# Substitutions in a minibinder against lachrymatory factor synthase

The target is lachrymatory factor synthase from Saponaria officinalis.

Target sequence: MEKWEEKVRTKLKTRKPKEIWALFKDFFNLHKYFPNLKNSYGLHGTNGEPGCIRYCLGGSIKTDGGGDCIAFSKERLLAIDDVNMSLKYEIVECNIGFEGYESTVRISPNDDDDQGCVVEWGFSVEPFPGMRFDDLVGKYEVGLLKMVMAMEESLKNEDV

Starting binder: SEEEEEENEQFLDQISEVAKRLLRRGLPTEKVRRLLRKVRRVRRNKNVDMAEARRELMRMINEIVSEISGDDGVSALLNFSSDNS

Backbone model:
């Protein structure tokens, strides 16, 4: 099967890699930093350890029965590397049409700003009908931007 | 302050880079061009209220997302901006 694969990225000037990495490796709590999710929580295993599974709950999807259902995905952490600040996960179940989905996150230094970082978010998934590859990439570009902005906002408001 | 100016410049850079990448992919071209023009106006105007400018730029981004998102399930998971309505 041919796969759709791409990575999107954004730079932060004033957040060191470990600050952002701490948020991503808190695997079960993605909703705190990804404003497109209504909720997320652990389904299995220990938070942040390979083999653990998180549940992610999104927005409404219209159905043929005239009712709405809620977008969701169940995601297994496949690998995590604290030294290189990277993780890999897969979708094991979802109602949004993804098949064969894997994703990577990597946080690295920002070469231009010694107080900053670069966040990369990649995906690999089977093509599916009714969507262009470029449309999917565009959704990821904006999704990453929104997530990083929410992370920075959360870090600014951290009082305890 | 210098920190505040750096944060504002980061925000404008991030918006501009995303917009340029969307434009190269042919995604909602007129709305993306409008977004880039707005970024340039905000950069030029040293008296701009950045809190208001940030809200306006995010609103414009959300309109672009709505156009490329459609009603599909991927958009509901990746780009849903609010569920309070």
């Amino acid at each position: 099967m041919e796969k759709w694969e791409e990575k999107v990225r954004t730079k932060l000037k004033t957040r060191k890699p470990k600050e952002i990495w701490a948020l991503f490796k808190d695997f079960f709590n993605l909703h705190k930093y990804f404003p497109n999710l209504k909720n997320s929580y652990g389904l299995h295993g220990t938070n942040g350890e390979p083999g653990c599974i998180r549940y992610c709950l999104g927005g409404s999807i219209k159905t043929d029965g005239g009712g709405d259902c809620i977008a969701f995905s169940k995601e297994r952490l496949l690998a995590i590397d604290d030294v290189n600040m990277s993780l890999k996960y897969e979708i094991v179940e979802c109602n949004i049409g993804f098949e064969g989905y894997e994703s990577t996150v990597r946080i690295s230094p920002n070469d231009d700003d010694d107080q900053g970082c670069v966040v990369e978010w990649g995906f690999s998934v089977e093509p599916f009908p009714g969507m262009r590859f470029d449309d999917l990439v565009g959704k990821y570009e904006v999704g990453l931007l929104k997530m990083v902005m929410a992370m920075e906002e959360s870090l600014k408001n951290e009082d305890v | 302050s210098e920190e505040e100016e750096e944060e504002n410049e980061q925000f404008l850079d991030q918006i501009s880079e995303v917009a340029k990448r969307l434009l190269r992919r042919g995604l909602p071209t007129e709305k993306v061009r409008r977004l880039l023009r707005k970024v340039r106006r905000v950069r030029r105007n040293k008296n701009v209220d950045m809190a208001e400018a940030r809200r306006e730029l995010m609103r414009m981004i959300n309109e672009i997302v709505s156009e490329i998102s459609g009603d599909d399930g991927v958009s509901a998971l990746l780009n849903f901006s609010s569920d309070n309505s």

Every structure and binding effect described here is predicted by computation, not measured.

## Step 1: p.Asn79Gln

Following p.Asn79Gln, predicted binding is essentially unaltered. In a binder loop, Asn79 hydrogen-bonds to the backbone of target Lys139. The longer glutamine bonds to the backbone of target Leu37 instead, while binder Leu78 loses its backbone bond to target Asn36. The exchange appears roughly even, and the starting design remains the baseline.

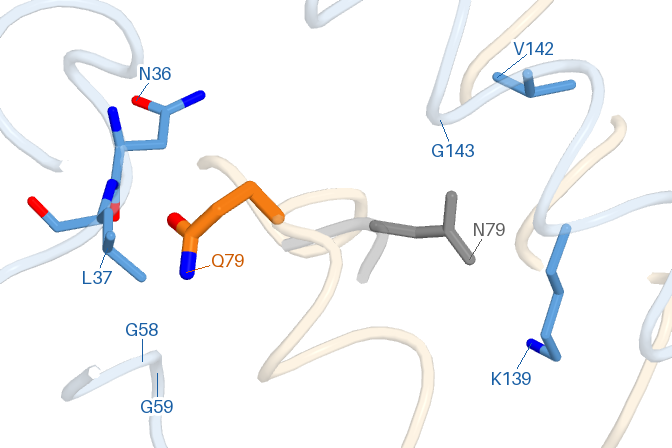
The p.Asn79Gln site, with the old side chain gray, the new one orange, and target residues including Asn36, Leu37 and Lys139 blue. Only one of the repeated predictions is pictured each time, with dashes for its possible hydrogen bonds; a bond that most other predictions lack is treated as absent in the text.

## Step 2: p.Glu6His, p.Ile15Val, p.Ile68Val and p.Ser81Asn

With these substitutions in place, the target is predicted to be engaged about as well as by the baseline. Binder His6 meets target Thr14 and removes a negative charge near target Asp113, while loop residue 68 trades target Gly138 for Asp135. Binder positions 15 and 81 stay peripheral. None is kept.

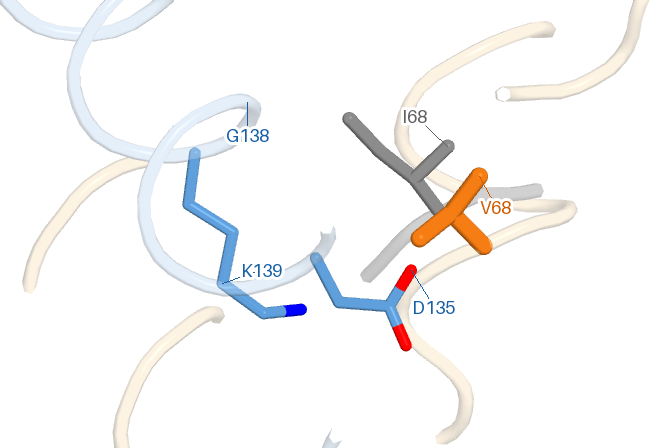
p.Ile68Val beside target Asp135, Gly138 and Lys139.

## Step 3: p.Leu22Trp

Relative to the baseline, p.Leu22Trp is predicted to favor complex formation. Leu22, in the binder's first helix, rests against target Gly138. Tryptophan keeps that contact, reaches target Val142 and hydrogen-bonds to the Gly138 backbone.

Glycine has no side chain to cover its backbone, so a broad ring carrying a hydrogen-bond donor plausibly suits this spot. Trp22 joins the baseline.

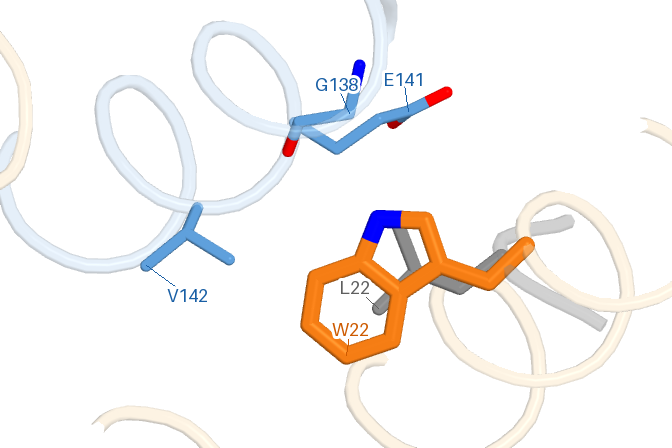
p.Leu22Trp with target Gly138, Glu141 and Val142.

## Step 4: p.Val65Arg and p.Leu78Met

The binder with p.Val65Arg and p.Leu78Met is predicted to underperform the baseline by a wide margin. Arg65, in the binder's third helix, brings positive charge close to target Lys146. In the fourth helix, Met78 retains leucine's contact with target Tyr140 but loses target Trp121 and the backbone bond to Asn36. Repulsion, poorer packing or both could be responsible, and the pair is dropped.

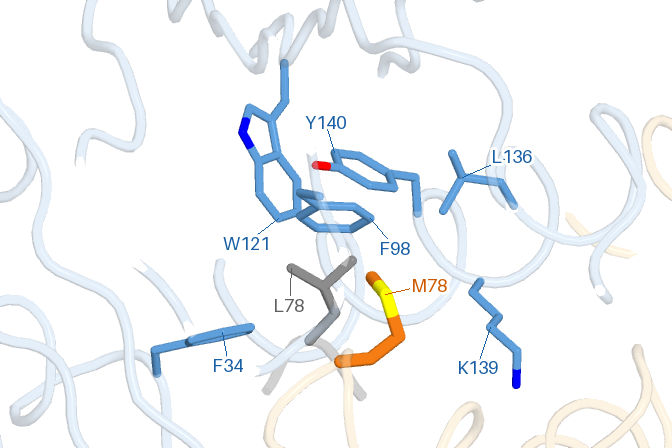
p.Leu78Met among target Trp121, Lys139 and Tyr140.

## Step 5: p.Asp13Tyr, p.Trp22Ser, p.Ala76Asn and p.Leu77Ile

Following these substitutions, predicted binding is sharply reduced. Binder Ser22 makes none of tryptophan's contacts, Asn76 loses the backbone bond to target Gly59, and Ile77 leaves target Ala71, Phe72 and Ile96. Binder Tyr13 finds no lasting partner, and the binder shifts position. The loss cannot be assigned to any one change, and the baseline stands.

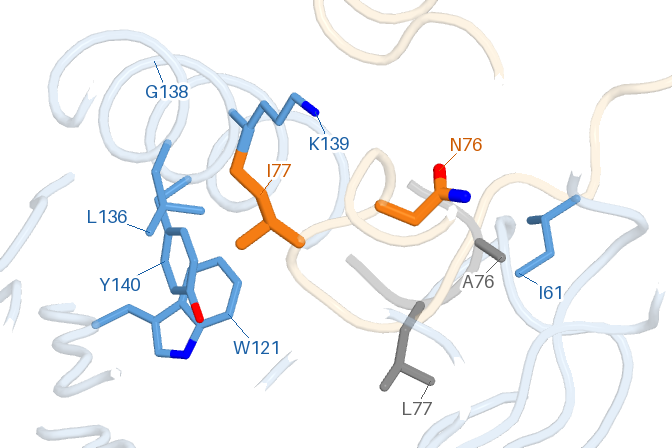
p.Leu77Ile and p.Ala76Asn near target Ile61, Leu136 and Lys139, with the old binder overlaid on the new pose.

## Step 6: p.Asn62Glu

With p.Asn62Glu in place, modelled engagement of the target is worse than the baseline's. In the third helix, a hydrogen bond to target Lys146 becomes a salt bridge, but binder Trp22 loses its hold on target Gly138 and bonds to Glu141 instead. An attractive charge pair can apparently cost more elsewhere than it returns. Asn62 stays.

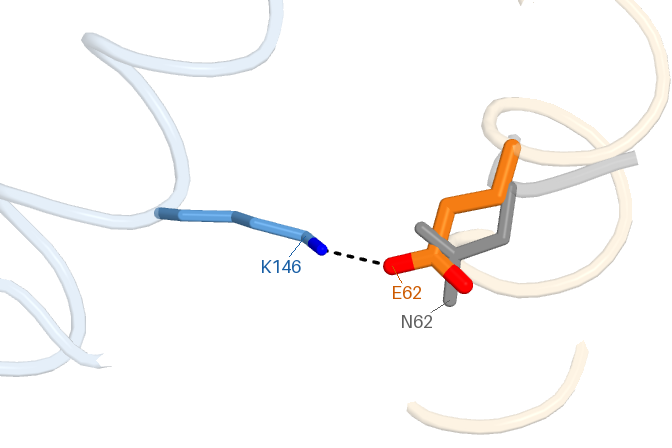
p.Asn62Glu and target Lys146.

## Step 7: p.Asp13Pro and p.Asp72Ala

Relative to the baseline, p.Asp13Pro with p.Asp72Ala strongly disfavors the computed complex. Binder Ala72 cannot keep aspartate's salt bridge to target Lys139, and the binder settles differently. Binder Asp13 only grazes target Lys13, but proline lacks a backbone amide hydrogen and may distort the first helix. Neither is retained.

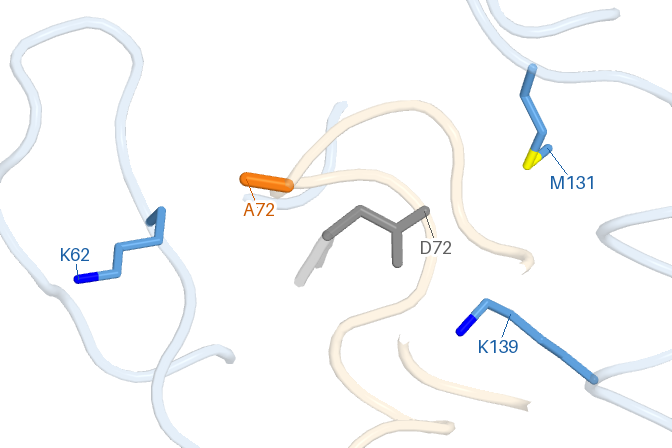
p.Asp72Ala with target Lys62, Met131 and Lys139.

## Step 8: p.Gly73Pro and p.Phe80Val

The binder with p.Gly73Pro and p.Phe80Val roughly matches the baseline in predicted binding. Binder Pro73 sits more closely against target Ile61 and Ile96, whereas the smaller Val80 gives up target Asn36 and Gly59. Gain and loss may cancel, and the baseline is unchanged.

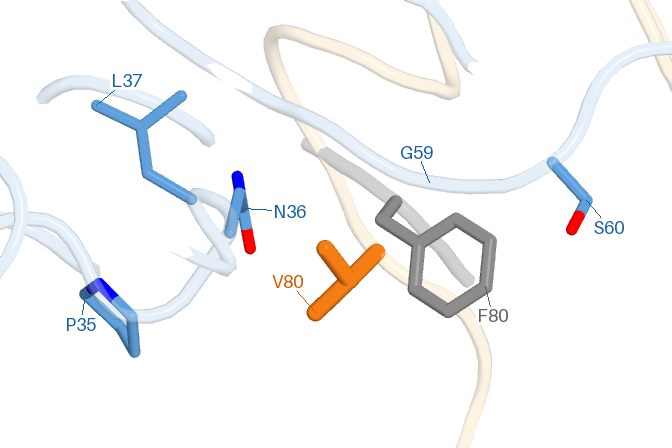
p.Phe80Val near target Asn36, Leu37 and Gly59.

## Step 9: p.Phe11Met, p.Leu27Tyr, p.Leu77Arg and p.Asn79His

Following these substitutions, computed binding is greatly reduced. Binder Met11 still meets target Met149, and Tyr27 gains a bond to the backbone of target Asp134. However, binder Arg77 largely abandons the target's Ala71, Phe72 and Ile96 patch, and His79 leaves target Lys139 and Val142 as the binder moves. Arginine's charge may suit that nonpolar patch poorly, though its effect is not isolated. The set is discarded.

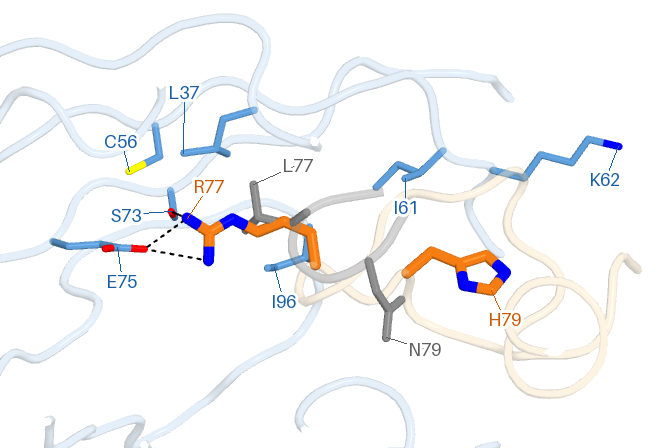
p.Leu77Arg and p.Asn79His with target Ile61, Glu75 and Ile96.

## Step 10: p.Val74Ile

With p.Val74Ile in place, the target is expected to be held about as well as by the baseline. Both side chains nestle against target Phe98, Phe128 and Met131, with isoleucine exchanging target Lys139 for Leu136. This hydrophobic site seems to accept an extra carbon without rewarding it. Val74 remains.

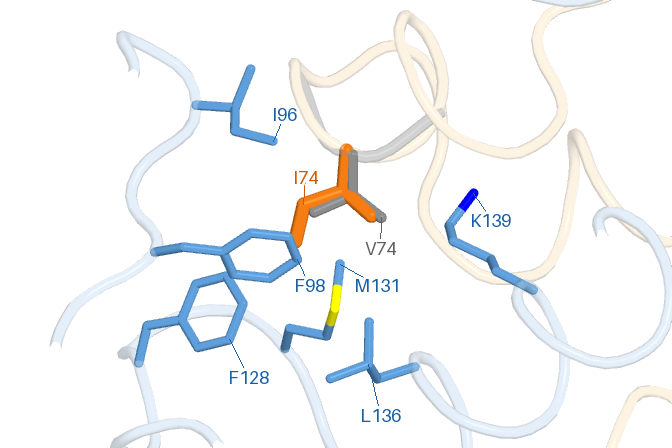
p.Val74Ile among target Phe98, Phe128, Met131 and Leu136.

## Step 11: p.Arg21Lys and p.Leu78Lys

Relative to the baseline, p.Arg21Lys with p.Leu78Lys is predicted to disfavor complex formation heavily. Binder Lys21 loses the salt bridge to target Glu141 and the bond to the target's Arg9 backbone. Binder Lys78 withdraws from target Trp121 and Tyr140, and the pose changes. Burying a charge is generally costly, which may explain that withdrawal. Both are dropped.

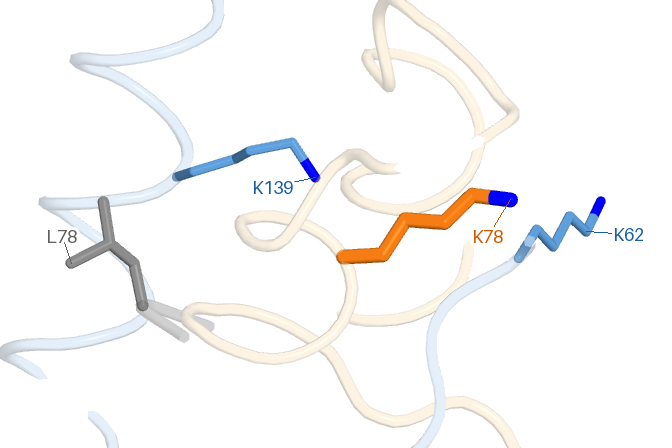
p.Leu78Lys near target Lys62 and Lys139, with the old binder superimposed on the new pose.

## Step 12: p.Met58Lys and p.Leu78Arg

The binder with p.Met58Lys and p.Leu78Arg falls far below the baseline in predicted binding. In the baseline, binder Met58 lies against target Lys146 and Met149, and Leu78 against target Trp121 and Tyr140. Charging both hydrophobic positions is plausibly harmful, but the variant cannot be placed reliably, so its contacts offer no explanation. Neither is kept.

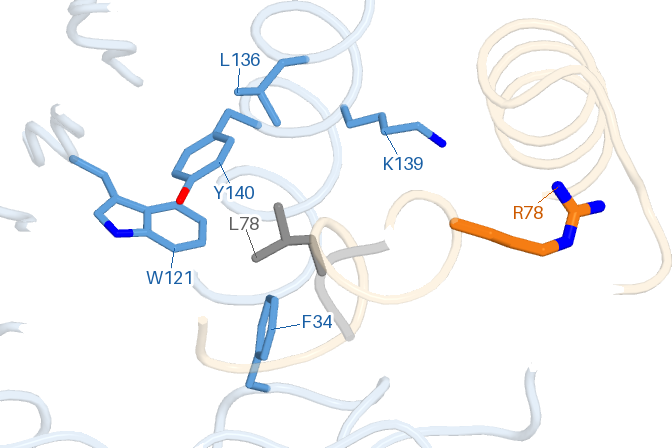
p.Leu78Arg near target Trp121 and Tyr140, with the variant overlaid on the earlier design's pose.

## Step 13: p.Ser75Asp, p.Leu77His, p.Phe80Leu and p.Ser85Pro

Following these substitutions, predicted binding is enhanced. Binder Asp75 turns a hydrogen bond with target Lys139 into a salt bridge. Binder His77 lies against target Ile96 and Phe98, Leu80 moves to target Lys139 and Val142, and Pro85 only skims the surface.

Binder Ala76 loses its backbone bond to target Gly59, but the charge pairing and packing around Lys139 may outweigh that. The whole set enters the baseline, with no member individually credited.

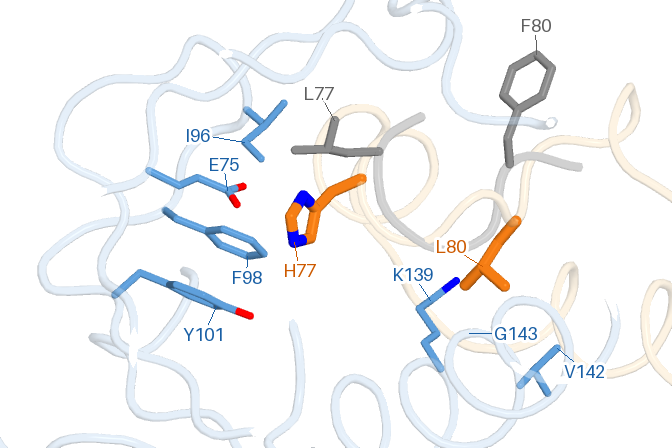
p.Leu77His and p.Phe80Leu with target Ile96, Phe98, Lys139 and Val142.

## Step 14: p.Gln10Met

With p.Gln10Met in place, predicted engagement is far worse than the baseline's. Gln10, in the binder's first helix, hydrogen-bonds to target Glu152 and the backbone of target Lys13. Methionine preserves the packing but makes neither bond, and the binder shifts. The amide probably helps hold this helix in register, a job that similar bulk cannot do. Gln10 stays.

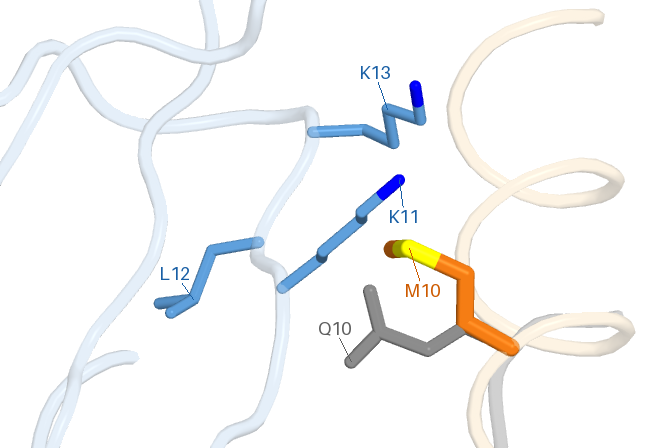
p.Gln10Met beside target Lys11, Leu12 and Lys13, with the old binder overlaid on the new pose.

## Step 15: p.Glu6Ala and p.Ser69Pro

Relative to the baseline, p.Glu6Ala with p.Ser69Pro favors the modelled complex. Binder Ala6 sheds a charge and most of its contact with target Thr14. Loop residue Pro69 exchanges a bond to the backbone of target Gly130 for packing against Asp135. The backbones of binder Val65 and Ala76 also gain bonds to target Lys139 and Asn36, respectively. Proline may steady the loop in a useful shape, although the substitutions are not tested apart. Both are carried forward.

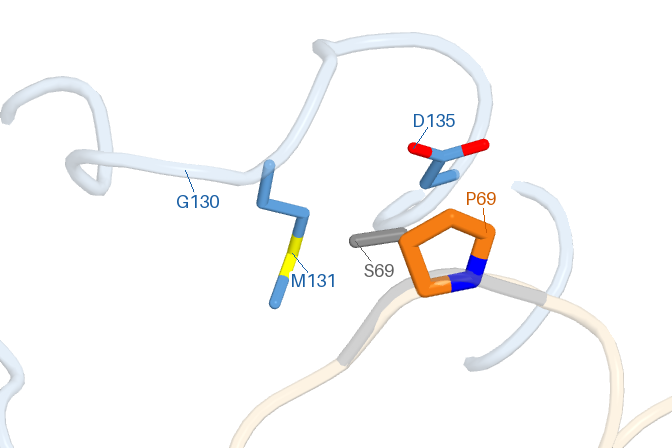
p.Ser69Pro with target Gly130, Met131 and Asp135.

## Step 16: p.Gln14Trp, p.Arg21His, p.Arg25Pro and p.Leu27Tyr

The binder with these substitutions is predicted to underperform the baseline severely. Binder Trp14 spreads onto target Val148, Met149 and Glu152, and Tyr27 bonds to the backbone of target Asp134. Yet binder His21 replaces the salt bridge to target Glu141 with a hydrogen bond, while Pro25 loses the bridges to target Glu6 and Asp134 and may disturb the helix. The added contacts apparently cannot compensate, and the set is dropped.

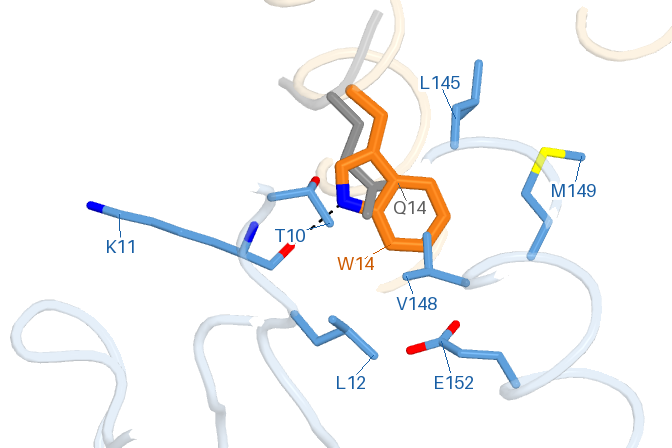
p.Gln14Trp among target Thr10, Leu145, Val148, Met149 and Glu152.

## Step 17: p.Ile68Tyr

Following p.Ile68Tyr, predicted binding is reduced. The larger loop residue reaches target Gly138 but loses its backbone bond to target Lys139, and binder Trp22 loses its bond to Gly138. Tyrosine may be crowding a surface that tryptophan already uses. Ile68 is retained.

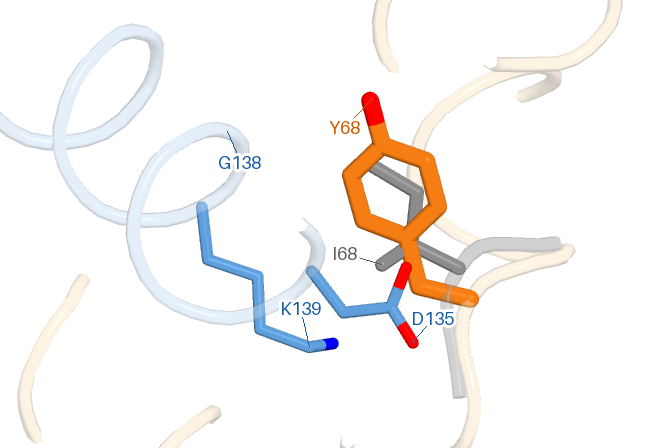
p.Ile68Tyr beside target Asp135, Gly138 and Lys139.

## Step 18: p.Arg21Lys and p.Arg25His

With p.Arg21Lys and p.Arg25His in place, computed engagement is about equal to the baseline's. Binder Lys21 reproduces arginine's contacts with target Arg9 and Glu141. Binder His25 gives up the salt bridges but hydrogen-bonds to target Asp134 and still rests on Val137. Neither is adopted, though lysine's tolerance here suggests that p.Leu78Lys is the main liability in step 11.

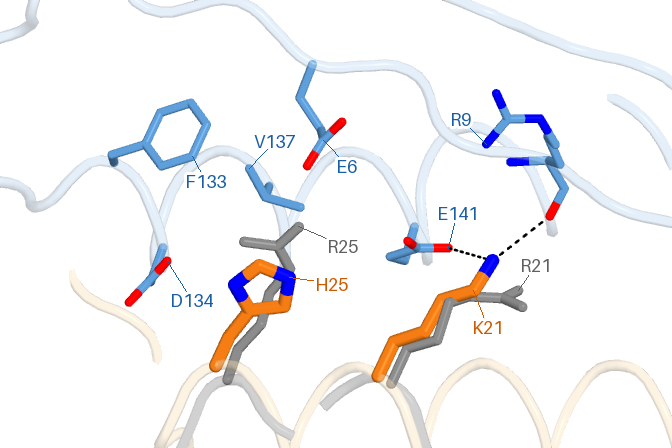
p.Arg25His and p.Arg21Lys with target Glu6, Arg9, Asp134, Val137 and Glu141.

## The resulting design

The best design is the baseline set in step 15, which is predicted to bind far better than the start, with a confidently modelled interface. It carries p.Glu6Ala, p.Leu22Trp, p.Ser69Pro, p.Ser75Asp, p.Leu77His, p.Phe80Leu and p.Ser85Pro.

Final binder: SEEEEAENEQFLDQISEVAKRWLRRGLPTEKVRRLLRKVRRVRRNKNVDMAEARRELMRMINEIVSEIPGDDGVDAHLNLSSDNP

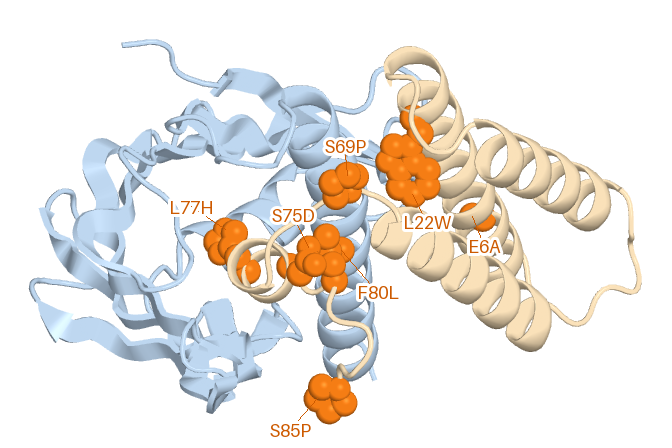
The final complex, with the target pale blue, the binder pale orange, and side chains that differ from the start as orange spheres.

## What this target wants from a binder

Along the binder's first helix, the predictions favor a hydrogen-bonding glutamine at position 10 and a tryptophan at 22 over target Gly138 and Val142, each supported by a single substitution. Position 21 accepts arginine or lysine opposite target Glu141, and position 25 accepts arginine or histidine opposite target Asp134.

Around the fourth helix, they favor aliphatic side chains against the target's aromatic residues: valine or isoleucine at binder position 74, and leucine at 78. Every variant replacing Leu78 fares much worse, although each carries another change. Binder Asp75 and Leu80 around target Lys139 are favored as a group with His77 and Pro85, as is Pro69 together with Ala6.

The predictions argue against glutamate at binder position 62 and tyrosine at 68, both of which add a local interaction while disturbing Trp22. Less directly, from combined substitutions, they discourage positive charge at binder positions 58, 65, 77 and 78, and proline at 13 or 25 in the first helix.